Nanobody variants against an OmpR family response regulator

Target, a DNA-binding OmpR family response regulator from Actinomycetes: MTQNDAPRTAVVIEDDADIRFLLEATLAQAGFAVHSAGTGVEGVELVRVNQPLVTTLDISLPDIDGFEVARRLRTFSSTYLVMLTGRAEEIDTLLGLDAGADDYVTKPFRPRELRARIEAMLRRPRTLATPASTSPALAASSSSAPEAGQSPPSPVQAPNRVLTHRGLRLDVDARTVELDGSPIRLTRSEFDLLAALLASPNRVVSKNELVRRLWGEDYSTGVEVADADRRTVEVHLANLRRKLGEDASSPRFIETVRGVGYRLTPAR

Starting nanobody: EVQLVESGGGLVQPGRSLTLSCAASGFTIDDLIVGWYRQAPGKQRELVAAILFSYIKYADSVKGRFTISRDNAKNSIYLQMNSLRPEDTALYYCAARWSSGDEPYWGQGTQVTVSS

In silico complex, binder last:
Amino acid sequence: MTQNDAPRTAVVIEDDADIRFLLEATLAQAGFAVHSAGTGVEGVELVRVNQPLVTTLDISLPDIDGFEVARRLRTFSSTYLVMLTGRAEEIDTLLGLDAGADDYVTKPFRPRELRARIEAMLRRPRTLATPASTSPALAASSSSAPEAGQSPPSPVQAPNRVLTHRGLRLDVDARTVELDGSPIRLTRSEFDLLAALLASPNRVVSKNELVRRLWGEDYSTGVEVADADRRTVEVHLANLRRKLGEDASSPRFIETVRGVGYRLTPAR
Amino acid sequence: EVQLVESGGGLVQPGRSLTLSCAASGFTIDDLIVGWYRQAPGKQRELVAAILFSYIKYADSVKGRFTISRDNAKNSIYLQMNSLRPEDTALYYCAARWSSGDEPYWGQGTQVTVSS
């Protein structure tokens, strides 16, 4: 729910006029008032002035590279940030996500695909489409033991949910995370992945399941999970673990299960 | 098979109007970038108008005179050209793109001549 009567805004940072038109049209169709910039410096200023909910950012810009733009944006903005690249190389993905992007998309891409990603990513974190918690009623994220572990049968009520694990405290409704009492800033994607793991104690959560958690109900439509999407999840989790101060040789919170996925460490 | 077929071109006097049509077959235009381009003799092909969903862009030289529209049920796009000028004389092409950066699918083109 928006806090005022102003329309939701988006910023497009893209120097290619054809791609800029595609991005503007796609975001306008999704209901955004769109502002566009052809350079990185101008783009940073547009984000500062307009405080957009969504920003698309091309890596290749005429003035400064898109990774540097992303880093600058993250000093003052929590916009949902999607980076666009002509290459799907692992290093470009790591740099973009490490700089604070929520997702990246390789060119060429179809307008409908981009719109679906944006809508899915925004549907959950701000209560736009969900009056309930991250339970299975809307996010399909709980353990599915509804009556014994009572997920609310009433989806209109949003229960206060606090998930804890070994000093982590995640408040689903407030979208806050603390480690040993100290707040930690996470991107939207990092938060959603941590919440998914904390909601799934005592089992391995596959990379495919985590991809579906980030992009919503695509598994119900039969859409296959792409290798690029799995790599994106891997990078988000690496950044999350770094922000949690994980020791790779002796993880406190999250174990990697090679070839399968991720799990919480034992509770003590 | 994928086809774009333009129609509606012809010879018209300055100040008059003309409507171009483009019928698509072999694919649907619902989610595609579709539009009109034109090429005058000796010049490069240039964008006239494009539409994606309900978002529309016009070349500056035609704003206020031309209107692009589409009818998804008929799988067609249209260009209403009002207040035609001699400099609008060109071969007009319908085009569709599946994604950013891909080469458009082009129709055969329809000649518009504004003269006399």
């Amino acid at each position: 729910m928006t806090q005022n009567d102003a329309p939701r805004t988006a910023v497009v940072i893209e120097d290619d006029a054809d791609i800029r038109f595609l991005l503007e049209a796609t975001l306008a169709q999704a209901g955004f008032a769109v502002h566009s910039a052809g350079t990185g410096v101008e783009g940073v200023e547009l984000v500062r002035v307009n405080q957009p909910l969504v920003t698309t950012l091309d890596i290749s810009l005429p003035d400064i590279d898109g990774f540097e733009v992303a880093r600058r944006l993250r000093t003052f903005s929590s916009t949902y940030l999607v980076m666009l690249t002509g290459r799907a190389e692992e290093i470009d993905t790591l740099l973009g996500l490490d700089a604070g992007a929520d997702d990246y998309v390789t060119k060429p891409f179809r307008p409908r695909e981009l719109r679906a990603r944006i809508e899915a990513m925004l549907r959950r974190p701000r209560t736009l489409a969900t009056p309930a918690s991250t339970s299975p009623a809307l996010a399909a994220s709980s353990s599915s033991a509804p009556e014994a572990g009572q997920s609310p049968p009433s989806p209109v009520q949003a229960p206060n949910r606090v998930l804890t694990h070994r000093g982590l405290r995640l408040d689903v409704d407030a979208r806050t995370v603390e480690l040993d009492g100290s707040p930690i800033r996470l991107t939207r994607s990092e938060f959603d992945l941590l919440a998914a793991l904390l909601a799934s104690p005592n089992r391995v959560v596959s990379k495919n399941e985590l991809v579906r958690r980030l992009w919503g109900e695509d598994y119900s439509t039969g859409v296959e999970v792409a290798d690029a999407d799995r790599r994106t999840v891997e990078v988000h989790l690496a950044n999350l673990r770094r922000k949690l101060g994980e020791d790779a040789s002796s993880p406190r919170f999250i174990e990697t299960v090679r070839g399968v996925g991720y799990r919480l460490t034992p509770a003590r | 098979e994928v086809q774009l077929v333009e129609s509606g071109g012809g010879l018209v006097q300055p100040g008059r109007s003309l409507t171009l049509s483009c019928a698509a077959s072999g694919f649907t235009i619902d989610d595609l970038i579709v539009g009109w381009y034109r090429q005058a003799p000796g010049k490069q092909r240039e964008l006239v108008a494009a539409i994606l969903f309900s978002y529309i862009k016009y070349a500056d030289s035609v704003k206020g005179r031309f209107t692009i529209s589409r009818d998804n049920a008929k799988n067609s796009i249209y260009l209403q050209m009002n207040s035609l000028r001699p400099e609008d004389t060109a071969l007009y092409y319908c085009a569709a793109r599946w994604s950013s950066g891909d080469e458009p699918y082009w129709g055969q083109g329809t000649q518009v001549t504004v003269s006399s």

The target site joins a helical stretch from Ala17 to Gln29, a loop from Lys107 to Arg110, and helical Pro111, Arg112 and Arg115. It mixes nonpolar surface with acidic and basic side chains. Numbering is sequential along each chain and follows no antibody scheme. Every structure and outcome here is computed; none is measured.

1. Problem: Does Gly101Glu in CDR3 disrupt the binder's association with the target? Solution: No, predicted association is essentially unaffected. Gly101 has no lasting contact, while glutamate reaches target Pro108. Touching this loop residue brings no evident benefit, so the starting design remains the baseline.

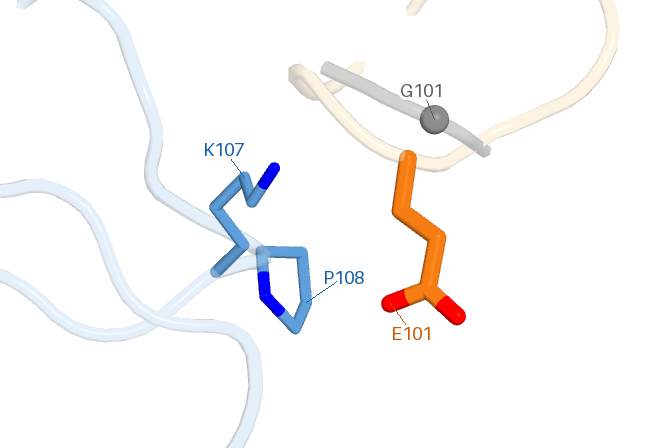
Gly101Glu beside target Lys107 and Pro108, with the old side chain gray, the new one orange and target residues blue. Each close-up shows one of several predicted models, with close polar atoms joined by dashes; the discussion ignores those that don't recur across predictions.

2. Problem: Is binding better after Asp31Ala in CDR1, or not? Solution: It is predicted to be worse. Asp31 rests against target Arg112 and forms a salt bridge with it, whereas the mutant cannot be placed reliably. Losing this charge pair is the likely cause, and Asp31 stays.

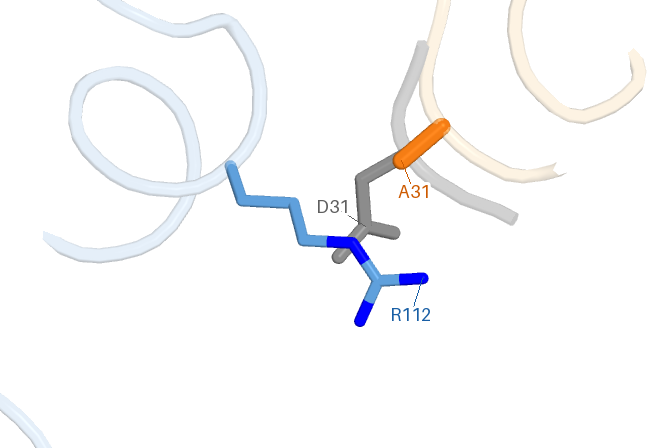
Asp31Ala beside target Arg112.

3. Problem: After Phe53Tyr in CDR2, does the binder attach better than before? Solution: Yes, it is predicted to attach better. Phenylalanine lies against target Thr26, Gln29 and Pro111. Tyrosine keeps Gln29 and hydrogen-bonds to Arg115, suggesting that its hydroxyl suits this polar spot. Salt bridges also appear from binder Asp31 to target Arg115 and from binder Lys57 to target Asp18. This mutant becomes the baseline.

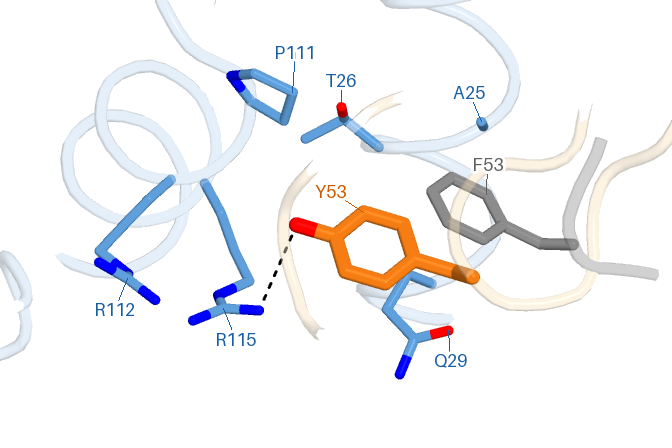
Phe53Tyr among target Thr26, Gln29, Pro111 and Arg115.

4. Problem: With Tyr53 in place, does Gly101Glu disrupt association? Solution: No, computed association is about the same. Glycine only grazes target Pro108, while glutamate lies against both Lys107 and Pro108. Meanwhile, binder Arg97 loses its salt bridge to target Asp18. These differences may cancel, or each may matter little. The change is not kept.

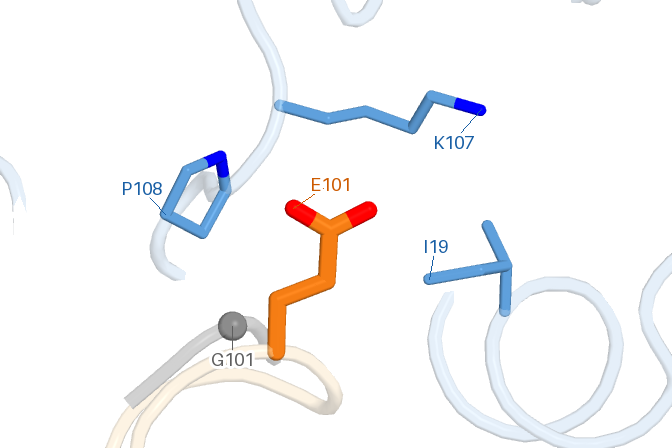
Gly101Glu near target Ile19, Lys107 and Pro108, with the old binder laid onto the new pose.

5. Problem: Is binding better after Lys57Ile in CDR2, or not? Solution: It is predicted to be far worse. Lys57 pairs its charge with target Asp18 and leans on Phe21; with isoleucine, no dependable binding arrangement emerges. A short, branched hydrocarbon probably cannot replace lysine's reach and positive charge. The baseline stands.

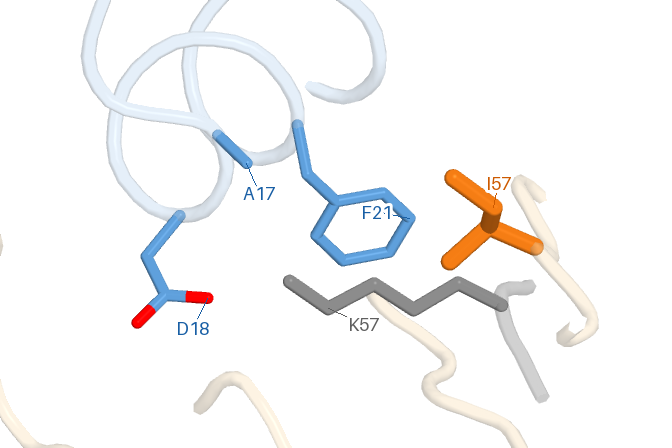
Lys57Ile beside target Ala17, Asp18 and Phe21.

6. Problem: Does the binder attach better after Tyr53Phe/Trp98Ser, in CDR2 and CDR3? Solution: No, it is expected to attach far less well. In the baseline, Tyr53 contacts target Gln29 and Arg115, and Trp98 lies against target Arg110. The mutant's placement is uncertain, and both changes are dropped. Reversing mutant 3 presumably costs something, but the starting design docks with Phe53, so losing the large tryptophan ring probably contributes too.

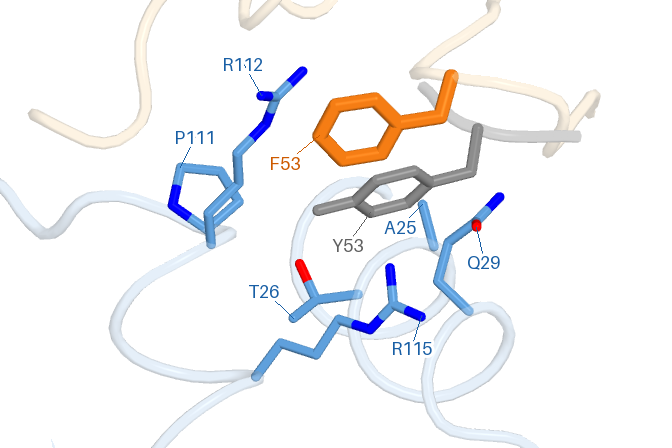
Tyr53Phe among target Thr26, Gln29, Pro111 and Arg115.

7. Problem: Does Ser54Met in CDR2 disrupt association? Solution: Yes, modelled association is weakened. Serine brushes target Gln29, and the longer methionine finds no stable partner. So small a contact difference does not explain the result. Ser54 stays.

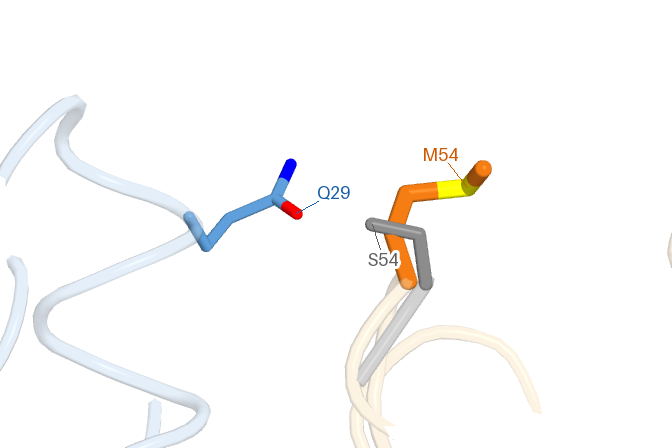
Ser54Met near target Gln29, with the old binder laid onto the new pose.

8. Problem: Is binding better after Ile51Val in CDR2, or not? Solution: Not better; predicted binding is about unchanged. Either residue only skims target Phe21. Binder Tyr55 gains contact with target Ala28 but loses its hydrogen bond to Glu24. Binder Ala50 leaves target Phe21, and binder Arg97 loses its bridge to target Asp18. A similar branched side chain seems tolerable here, but the baseline keeps Ile51.

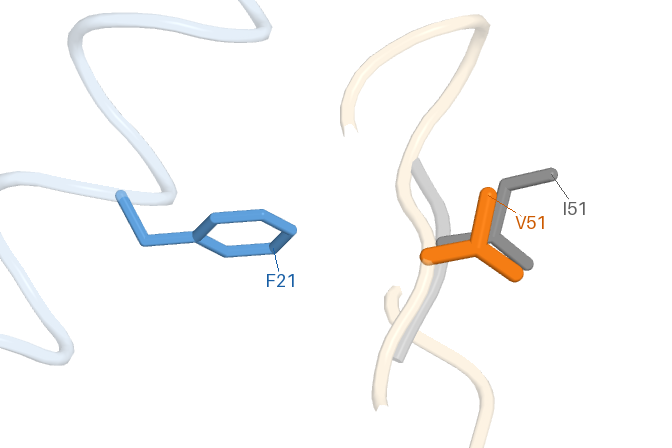
Ile51Val near target Phe21.

9. Problem: After Ser99Tyr/Gly101Ile in CDR3, does the binder attach better than before? Solution: No, it is predicted to attach less well. Tyr99 touches target Phe109 and Arg110, as serine does, while Ile101 loses glycine's faint contact with Pro108. The binder shifts: its Asp31 loses the bridge to target Arg115, and its Leu52 leaves target Phe21 and Pro111. Added bulk may displace it, though neither change can be blamed alone. Neither is kept.

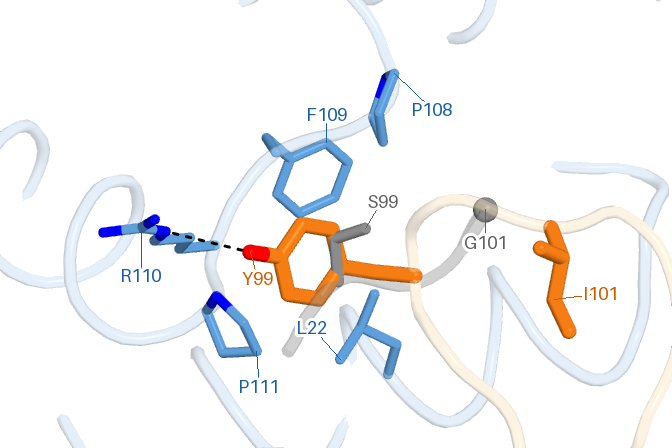
Ser99Tyr/Gly101Ile beside target Pro108, Phe109, Arg110 and Pro111.

10. Problem: Does Ile51Pro disrupt association? Solution: Yes, predicted association is severely disrupted. Ile51 hardly reaches target Phe21, yet the mutant has no trustworthy position on the target. Since valine is tolerated, the likely cause is structural: proline restricts the backbone and lacks an amide hydrogen, which could distort the base of CDR2. The baseline stands.

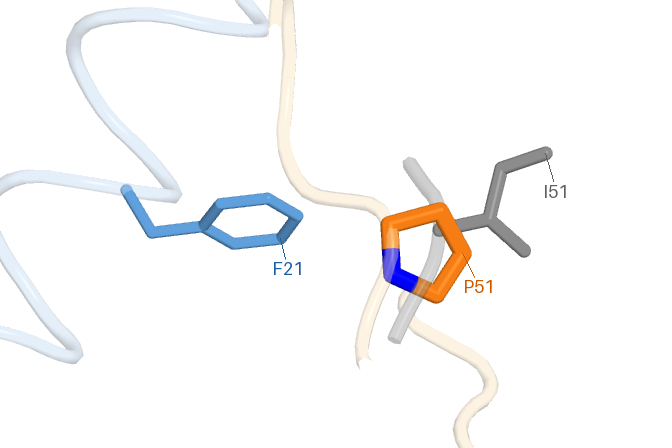
Ile51Pro near target Phe21, with the mutant laid onto the earlier design's pose.

11. Problem: Is binding better after Ser100Ala/Gly101Glu in CDR3, or not? Solution: Better, yes, in the prediction. Ser100 touches target Ile19 and shares a backbone hydrogen bond with Phe109. The binder shifts, and Ala100 gives up that bond to nestle against target Asp18, Ile19 and Leu22. Glu101 meets target Ile19 and Pro108, where glycine only grazes the proline. Gly101Glu alone is neutral in mutant 4, so alanine appears to make the difference, by itself or with glutamate, perhaps because a methyl group suits this largely nonpolar patch. Both changes enter the baseline.

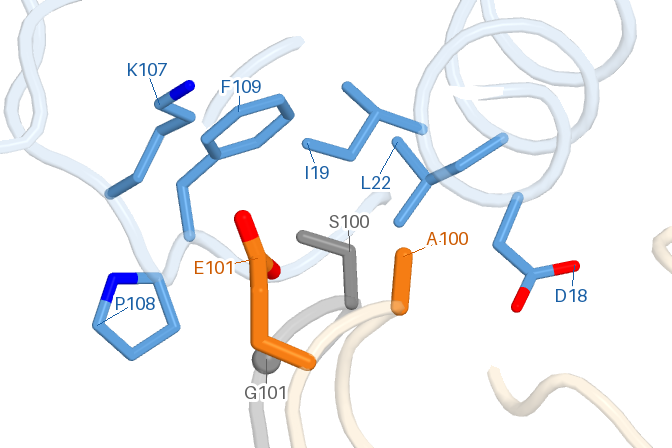
Ser100Ala/Gly101Glu among target Asp18, Ile19, Leu22, Pro108 and Phe109.

12. Problem: Does the binder attach better after Trp98Asp? Solution: No, its computed attachment is far weaker. Tryptophan rests on target Arg110, whereas aspartate scarcely reaches Arg110 or Pro111. Binder Leu52 and Tyr53 also lose contact with target Leu22 and Thr26, respectively. A broad aromatic face apparently serves this arginine better than a short acid does, and may steady neighboring contacts. Trp98 stays.

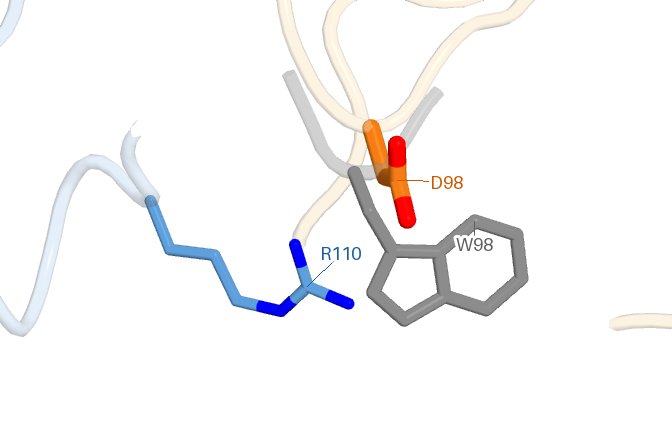
Trp98Asp beside target Arg110.

13. Problem: Does Tyr55Lys in CDR2 disrupt association? Solution: No, association is predicted to improve. Tyrosine lies across target Phe21, Glu24, Ala25 and Ala28. Lysine gives up Ala28, keeps the rest and adds a salt bridge to Glu24. Its hydrocarbon stem plausibly preserves the packing while its charged tip complements the acid. This mutant becomes the baseline.

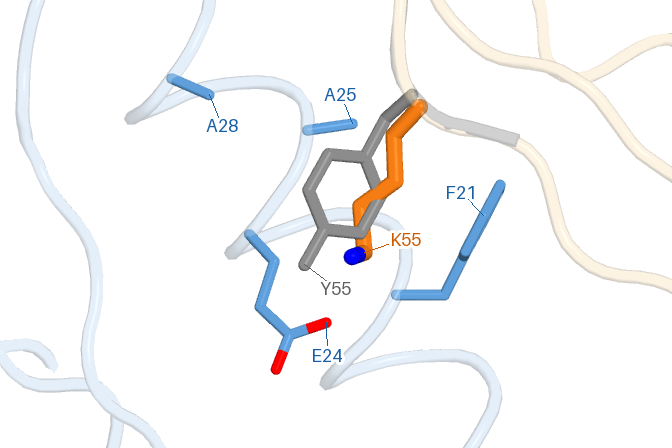
Tyr55Lys beside target Phe21, Glu24, Ala25 and Ala28.

14. Problem: Is binding better after Arg97Lys in CDR3, or not? Solution: Not better; modelled binding is much the same. Arginine forms a salt bridge with target Asp18, while lysine makes no persistent contact. As mutants 4 and 8 also suggest, this bridge seems dispensable, perhaps because binder Lys57 pairs with the same aspartate. Arg97 stays.

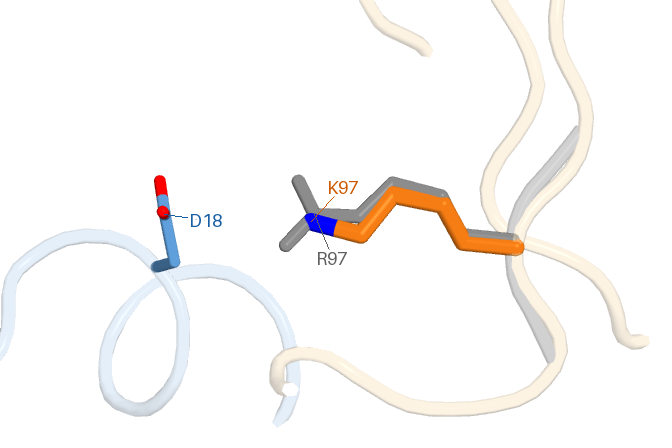
Arg97Lys near target Asp18.

The best design is mutant 13, which carries Phe53Tyr/Tyr55Lys/Ser100Ala/Gly101Glu. It is predicted to bind far better than the start, with moderate confidence in its modelled interface.

Final nanobody: EVQLVESGGGLVQPGRSLTLSCAASGFTIDDLIVGWYRQAPGKQRELVAAILYSKIKYADSVKGRFTISRDNAKNSIYLQMNSLRPEDTALYYCAARWSAEDEPYWGQGTQVTVSS

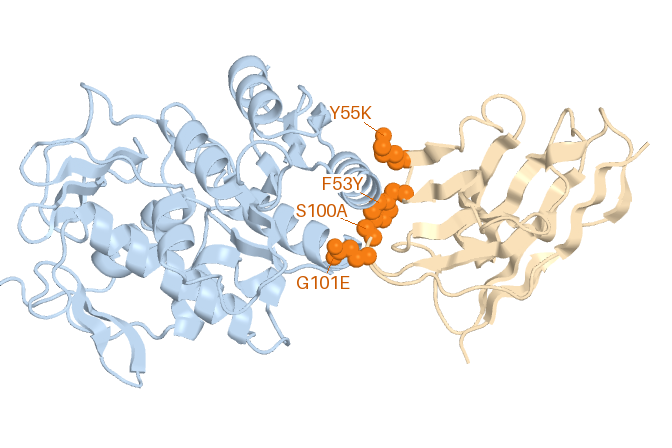
The whole final complex, with the target pale blue, the binder pale orange and side chains that differ from the start as orange spheres.

Against this target, the predictions favor nonpolar packing bordered by matched charges. Binder Ile33, Ala50 and Leu52 together cover target Phe21, Leu22, Ala25 and Pro111. Lysines at binder positions 55 and 57 lie on target Phe21 and pair with Glu24 and Asp18, respectively. Target Arg112 and Arg115 favor an acid at binder position 31, with a hydrogen-bonding tyrosine at 53 also serving Arg115. In CDR3, the preference is for tryptophan at 98 against target Arg110, and for a small alanine at 100, tested only alongside Glu101, against target Ile19 and Leu22.

The predictions disfavor removing the binder's charges at 31 or 57, replacing Trp98 with a small polar residue, placing proline at 51 or methionine at 54, and combining bulky Tyr99 with Ile101. Valine at 51, lysine at 97 and glutamate alone at 101 make little predicted difference.